# Side-chain replacements in an antibody Fv against a putative DNA-binding protein

The starting design was an antibody Fv modelled against the helices and connecting loops of a putative DNA-binding protein from Pseudomonadota. Binding was never measured; all structures and outcomes are computed predictions.

Target: MSTAFESIKRGLQEAIEHAEGHSPPGTRIHRPRPVDVKALRAKVGMTQEQFAARFGFSTATLRHWERGDRTPHGPALVLLNVIERNPTAVIEALSA

Starting design: VH: QVQLQESGPGLVKPSETLSLTCTVSGFPVSKGVLHWVRQAPGKGLEWLGVILDDGSTDYNTPFTSRLTISVDTSKNQFSLKLSSVTAADTAVYYCARLFQFVFDHWGQGTLVTVSS VL: EIVLTQSPDFQSVTPKEKVTITCRASQSVYSYLHWYQQKPDQSPKLLIKHASTLESGIPSRFSGSGSGTDFTLTINSLEAEDAATYYCQQTYEDPWTFGQGTKLEIK

Structure prediction before any mutation:
């Protein structure tokens, strides 16, 4: 896992924690939910290799998630939720 | 530079199969997330389906029994087949690439007319 | 499926005027709402992605706003070349759907 990925992942986790536990009044609090990884990747419009490289997953792990013989958990699940819920923030964070 | 170009017959008889090919240049077809979209004359756009880099497909619900999207990596093309067509399938058909949540490249479109 | 309803269906406008087009979703699409321009006999062209992000190469007179269910495309100081049909599209939930379109004509 690259140093750049860890920095981006930490920033996104802080944003999710803010939205879920420290949101302004009137904002709905959400917990990380199970994610259909293939459907999410289709929405993003990336190949398995592109998606894995962009978000710091191994291609092998991504394929296991998409087949359903492994389930994302922990920080990986949090990141997948951020990508699904707030694509604008992800695009901005990953734009050069 | 990325280009997509639709090709196929412009006239198809009712009950037959509409068959179109999208020729891709500027990237390998296996490195894209590729869609078909259509537009009936004077009407809006309708999403048909997608093929992913792993060969898996997803189709809009009304078309699940009639639509097949496939890829030919040797020709760098992907294709649409729509069976049992009626006049309601008359439309301009577009192929398009999805990248980072949006369709960033479209073919120029090809009109297919379903008529006796 | 998520229905997108655009308003108005058509509008005849004078150059240099401000134009506002709305898109209402039948349920929240968060920010998964995009705007396309389609000129006669051409394929659609992406204008605005994710509700408010201007696509590279698109004039700054175009802007988008909104989230959830109510979205707006604004053209500040309309140009003659902006005569086209405009579509909103959601990519939040399968099937991906488009609005019915808004046709802008000059004068």

HC and LC denote the binder's heavy and light chains, each numbered sequentially rather than by an antibody scheme.

At the centre, HC Q100 and F101 hydrogen-bonded through their backbones to that of target V44, and the F101 ring lay against target K43, V44, P87 and I91. On one flank, HC K31, D53 and D54 formed salt bridges with target E49, R41 and K38. On the other, LC Y32 and H50 met the surface around target P87. Each variant was compared with its parent, the best design up to that point.

## HC F101H and LC H50T

The predicted consequence of HC F101H with LC H50T was greatly weakened binding. Both original rings had rested on target P87 and I91, and the variant could not be placed reliably. A polar histidine may suit this nonpolar patch poorly, and threonine may fall short of it, but the effects were not separated. The starting design remained the parent.

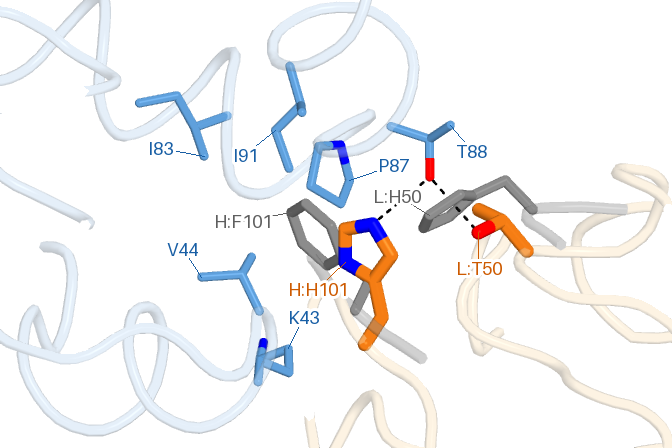
HC F101H and LC H50T near target V44, P87 and I91, with old side chains gray, new ones orange and target residues blue. Only one of the repeated predictions is pictured each time, with dashes for its possible hydrogen bonds; the text goes by what most predictions agree on, which may be fewer bonds.

## HC L52Y and HC F101Y

With HC L52Y and F101Y, recognition of the target was predicted to deteriorate sharply. HC L52 had lain against target K38 and A42, and HC F101 against the central patch. No dependable binding mode emerged. Tyrosine adds bulk and a hydroxyl at both sites, which either might have struggled to accommodate. Neither replacement was kept.

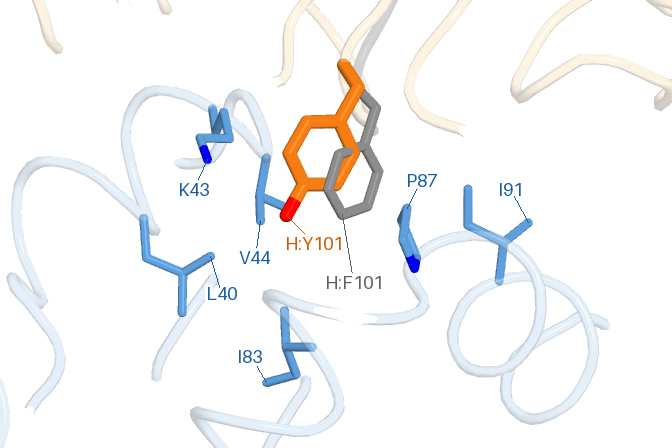
HC F101Y, overlaid on the parent's pose, near target K43, V44, P87 and I91.

## HC D53S and HC D54Y

Carrying HC D53S and D54Y, the binder was severely impaired in modelled binding. Both aspartates had paired with target R41, and HC D54 also with target K38. The variant had no well-defined position, plausibly because CDR-H2 had lost the negative charges that complemented this basic patch. The aspartates were retained.

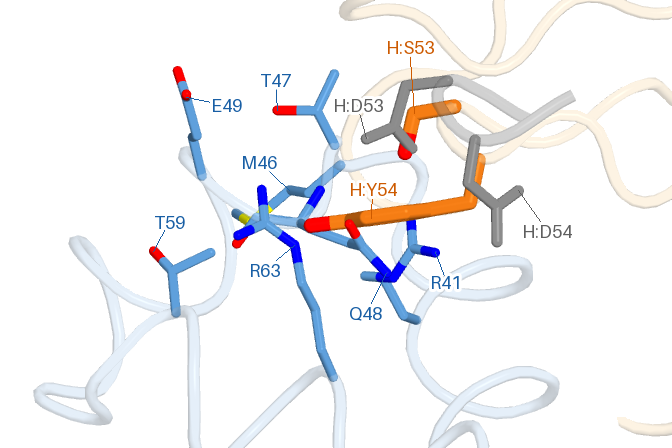
HC D53S and D54Y, overlaid on the parent's pose, near target R41, T47 and Q48.

## HC V33I and LC T91N

The variant with HC V33I and LC T91N was predicted to bind far better. Isoleucine, one carbon larger than valine, kept the contacts with target G45 and M46 and reached T47 in the same loop. LC residue 91 only grazed target K43 before and after. Elsewhere, LC Y32 lost its hydrogen bond to the target I83 backbone, and LC H50 its contact with target I91. Fuller coverage of the loop may explain the gain, although neither replacement was tested alone. This variant became the parent.

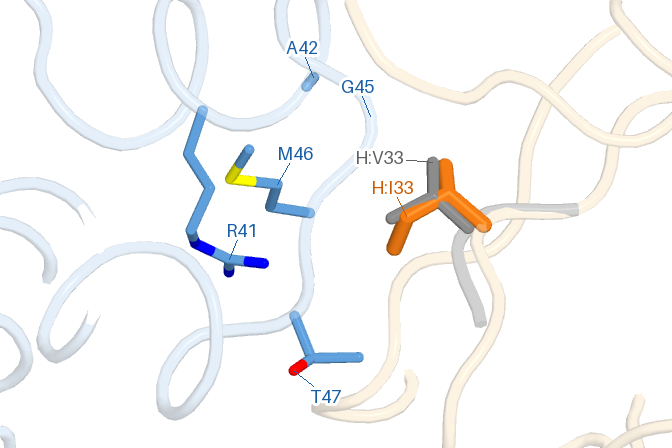
HC V33I beside target G45, M46 and T47.

## HC D53Q and LC Y32E

The computed consequence of HC D53Q with LC Y32E was much weaker binding. The complex could not be modelled with confidence. Glutamine lacks the charge that had paired HC D53 with target R41, while glutamate replaced a ring lying on target K43 and P87 and might have been repelled by target E84. The parent stood.

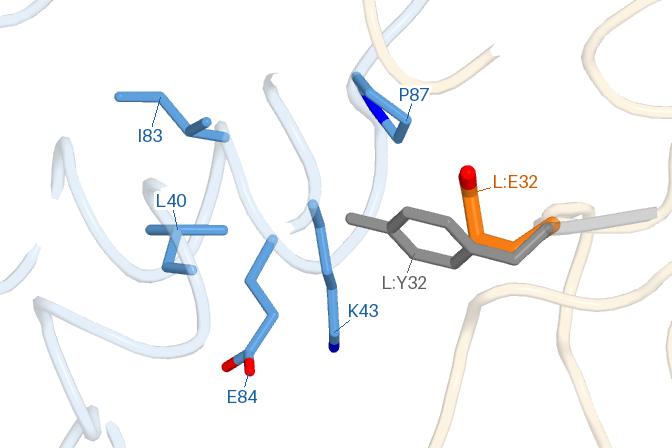
LC Y32E, overlaid on the parent's pose, near target K43, E84 and P87.

## HC S56R and HC F101W

Recognition was expected to deteriorate greatly with HC S56R and F101W. No reliable placement was found. The serine had only brushed target K38, so arginine may have brought like charges together; tryptophan may have been too large for the site between target V44 and P87. Both were discarded.

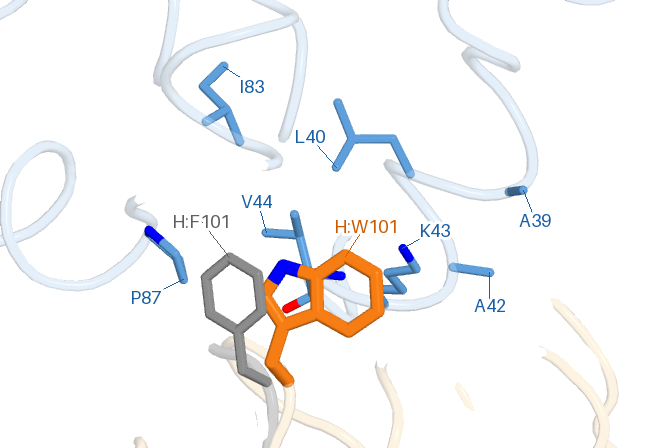
HC F101W, overlaid on the parent's pose, near target K43, V44 and P87.

## HC Q100E and HC F101L

Carrying HC Q100E and F101L, the binder was improved in predicted binding. Both positions kept their backbone hydrogen bonds to target V44. The glutamate added a salt bridge to target R54 and contact with I91, while the smaller leucine touched target V44 and P87 but no longer K43 or I91. The new charge pair was a plausible source of the gain, though leucine may also have fitted more easily. Both were carried forward.

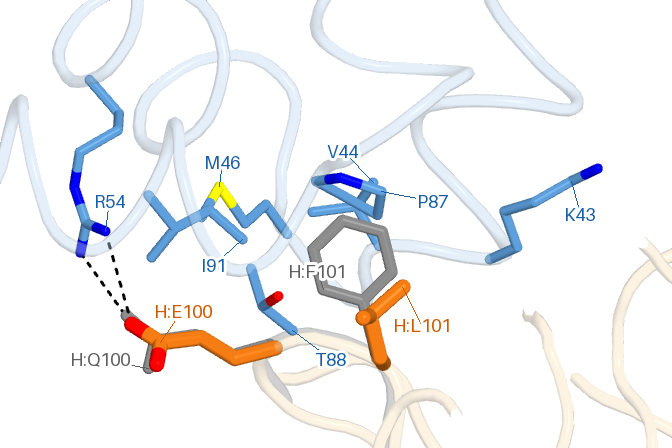
HC Q100E and F101L with target V44, R54, P87 and I91.

## HC I33A and HC L52F

The HC I33A and L52F variant was predicted to bind far worse. Its position on the target was uncertain. Alanine was probably too short to cover target G45, M46 and T47 as isoleucine had, and a rigid ring may have fitted less well than leucine against target K38 and A42. The parent was kept.

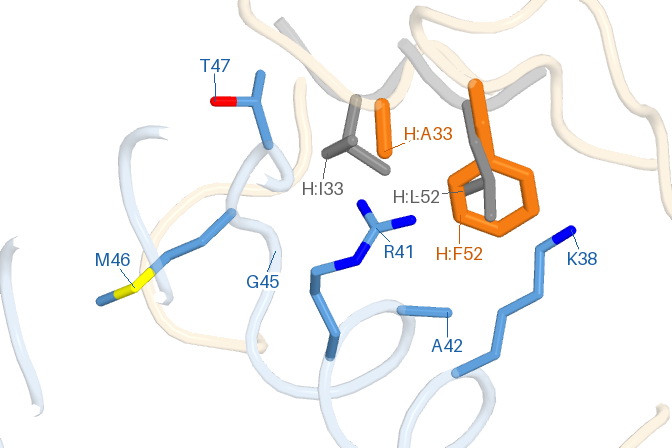
HC I33A and L52F, overlaid on the parent's pose, near target K38, A42, G45 and T47.

## HC L98S and HC F99E

HC L98S with F99E resulted in greatly weakened binding in the prediction. HC L98 had rested against target G45, whereas HC F99 only skimmed target V44, G45 and R54. No convincing complex was obtained. Making both residues polar may have removed packing or altered the shape of CDR-H3, and the pair was dropped.

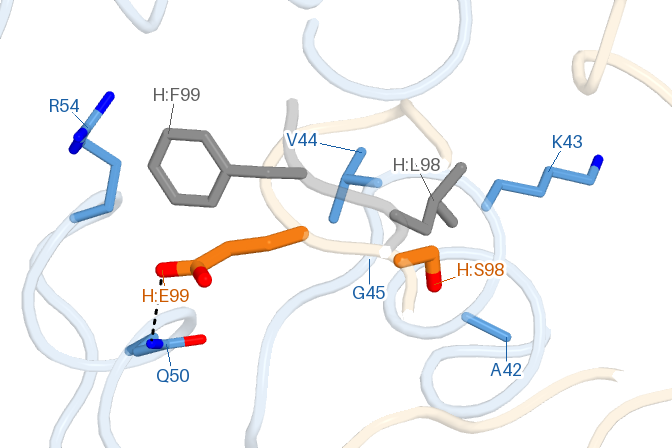
HC L98S and F99E near target K43, V44, G45 and R54.

## HC G32L and LC Y32W

With HC G32L and LC Y32W, recognition was predicted to improve. Tryptophan kept the tyrosine's contacts with target K43 and P87 and its hydrogen bond to the E84 backbone, and its broader ring also lay against target L40 and E84. Nearby, LC Y30 gained contact with target R85, and LC H50 a hydrogen bond to target T88. HC residue 32 remained marginal to target T47, so contacts did not explain any contribution from the leucine. This variant became the parent.

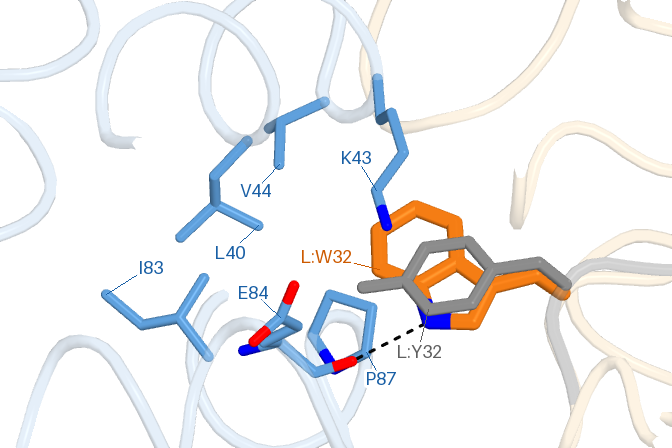
LC Y32W with target L40, K43, E84 and P87.

## HC S30T and LC W32Y

Carrying HC S30T and LC W32Y, the binder was essentially unchanged in predicted binding. HC residue 30 scarcely reached target T47 in either form. Tyrosine gave up the packing on target L40 and E84, and the links from LC Y30 to target R85 and from LC N91 to the target K43 backbone disappeared, as did the LC H50 hydrogen bond. These contacts apparently mattered little, suggesting that HC G32L had contributed to the preceding gain. The parent was retained.

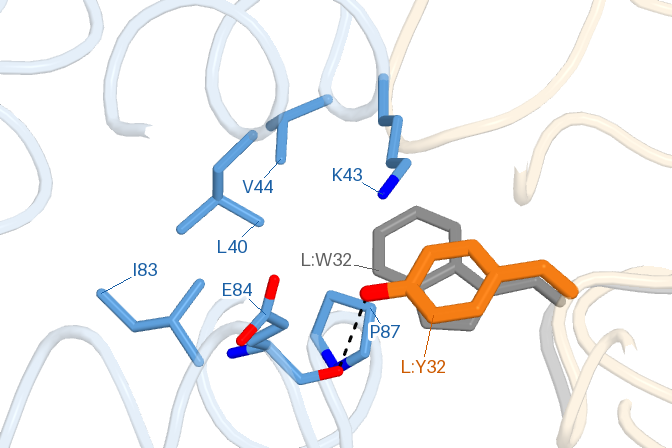
LC W32Y beside target L40, K43, E84 and P87.

## HC L101D and LC H50Q

The variant with HC L101D and LC H50Q was computed to bind far worse. Aspartate kept the backbone bond to target V44 and contact with P87, and hydrogen-bonded to T88. Glutamine still touched target P87 and T88 but lost the histidine's contact with N86 and hydrogen bond to T88, while LC T53 gained contact with target T88. The cost of stripping water from a carboxylate beside a nonpolar surface may have outweighed the new contacts. Neither replacement was kept.

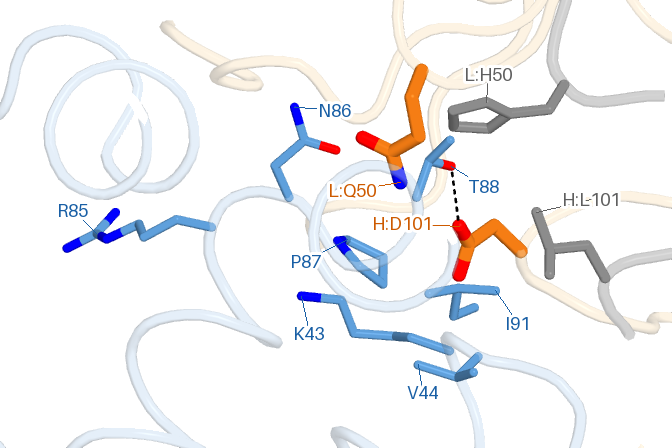
HC L101D and LC H50Q with target V44, N86, P87 and T88.

## HC E100N and LC W32Y

The predicted consequence of HC E100N with LC W32Y was roughly preserved binding. Asparagine lost the salt bridge to target R54 but kept the V44 backbone bond and I91 contact, and reached T88. Tyrosine again covered less than tryptophan. Among other shifts, HC L98 and F99 gained contact with target K43 and M46, respectively, and the HC L101 backbone bond moved from target V44 to K43. The salt bridge thus seemed dispensable, perhaps because CDR-H3 adjusted. The parent stood.

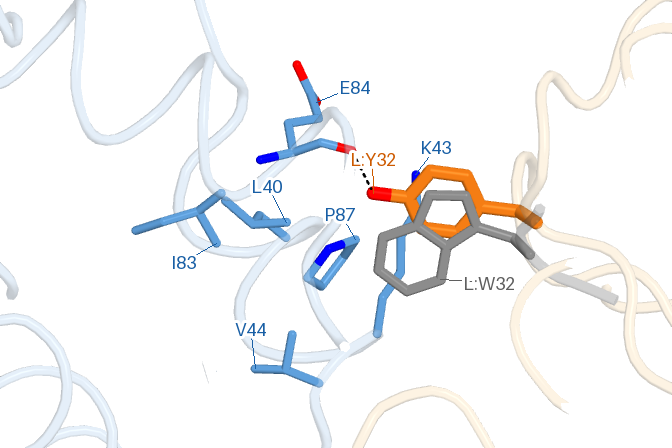
LC W32Y near target L40, K43, E84 and P87.

## HC F99E and LC W32M

Modelled recognition deteriorated sharply with HC F99E and LC W32M. Methionine touched only target K43, losing L40, E84 and P87, and the glutamate formed no salt bridge with nearby target R54. LC H50, N91 and W96 also lost contacts, although HC L101 gained contact with target K43. A flexible side chain may have supported this flank less well than a ring, but HC F99E could also have been responsible. Both were discarded.

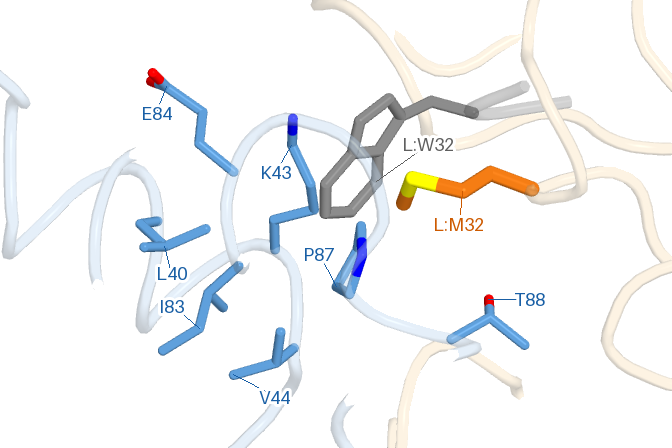
LC W32M near target L40, K43, E84 and P87.

## HC I33A and HC L101Y

Carrying HC I33A and L101Y, the binder was severely impaired in predicted binding. Alanine made no stable contact with the target loop, and HC K31 and L98 lost their links to target Q50 and G45, respectively. Tyrosine kept the backbone bond and lay against target V44, P87, V90 and I91. The contacts pointed to the uncovered loop as the likelier cause, without excluding the larger ring. The parent was kept.

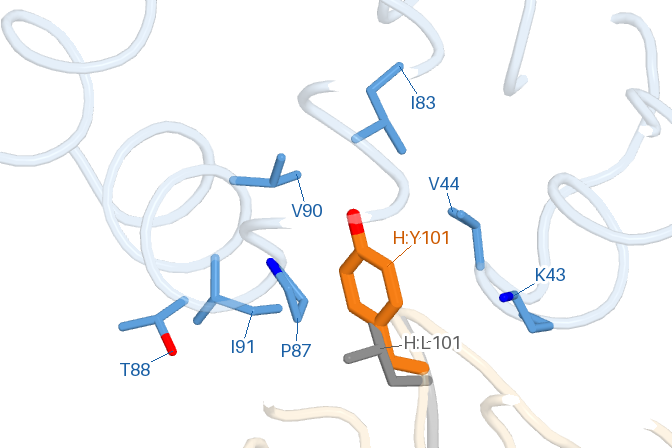
HC L101Y with target V44, P87, V90 and I91.

## HC D53Y and HC L98H

The HC D53Y and L98H variant was expected to bind far worse. It could not be positioned reliably. Tyrosine removed the charge facing target R41, and histidine put a polar ring where leucine had closely approached target G45; either could have disrupted the interface. Neither was carried forward.

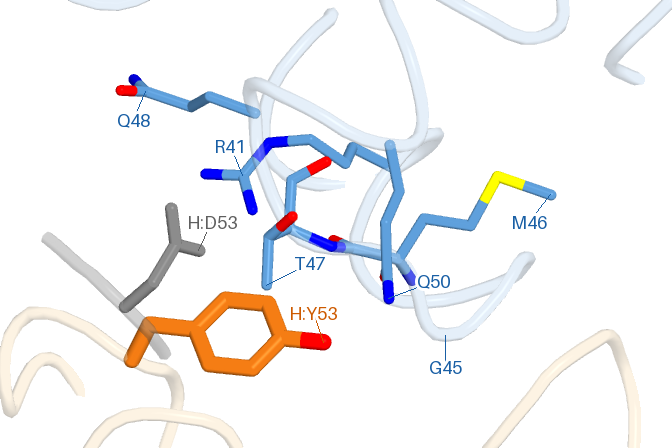
HC D53Y near target R41, T47 and Q48.

## The resulting design

The best design overall combined HC G32L, V33I, Q100E and F101L with LC Y32W and T91N. Its interface was modelled with confidence, and it was predicted to bind far better than the starting design.

Final design: VH: QVQLQESGPGLVKPSETLSLTCTVSGFPVSKLILHWVRQAPGKGLEWLGVILDDGSTDYNTPFTSRLTISVDTSKNQFSLKLSSVTAADTAVYYCARLFELVFDHWGQGTLVTVSS VL: EIVLTQSPDFQSVTPKEKVTITCRASQSVYSWLHWYQQKPDQSPKLLIKHASTLESGIPSRFSGSGSGTDFTLTINSLEAEDAATYYCQQNYEDPWTFGQGTKLEIK

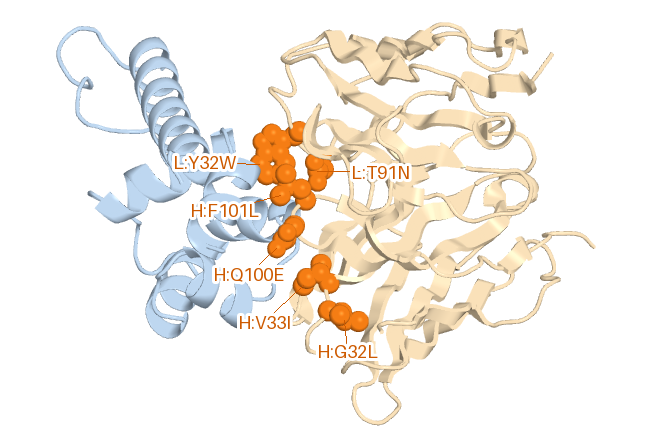
The final complex, with the target pale blue, the binder pale orange and side chains that differ from the start as orange spheres.

## What the target wants from a binder

The predictions favored a nonpolar centre, with CDR-H3 hydrogen-bonded to the backbone around target V44. The preferred side chains were aliphatic: isoleucine at HC 33 over target G45 to T47, and leucines at HC 52, 98 and 101 against target A42, G45 and P87, respectively. On the flanks, they favored aspartates at HC 53 and 54 facing target R41 and K38, histidine at LC 50 beside target P87 and T88, and either tryptophan or tyrosine at LC 32. HC 100 accepted glutamate or asparagine. HC L32 and LC N91 accompanied gains, but their roles remained unclear.

Because replacements came in pairs, these single-position preferences are inferences. On that basis, the predictions argued against removing the CDR-H2 acids, shrinking HC 33 to alanine, placing a ring at HC 52, making HC 98 or 99 polar, losing the ring at LC 32, or giving HC 101 a polar, charged or very bulky side chain.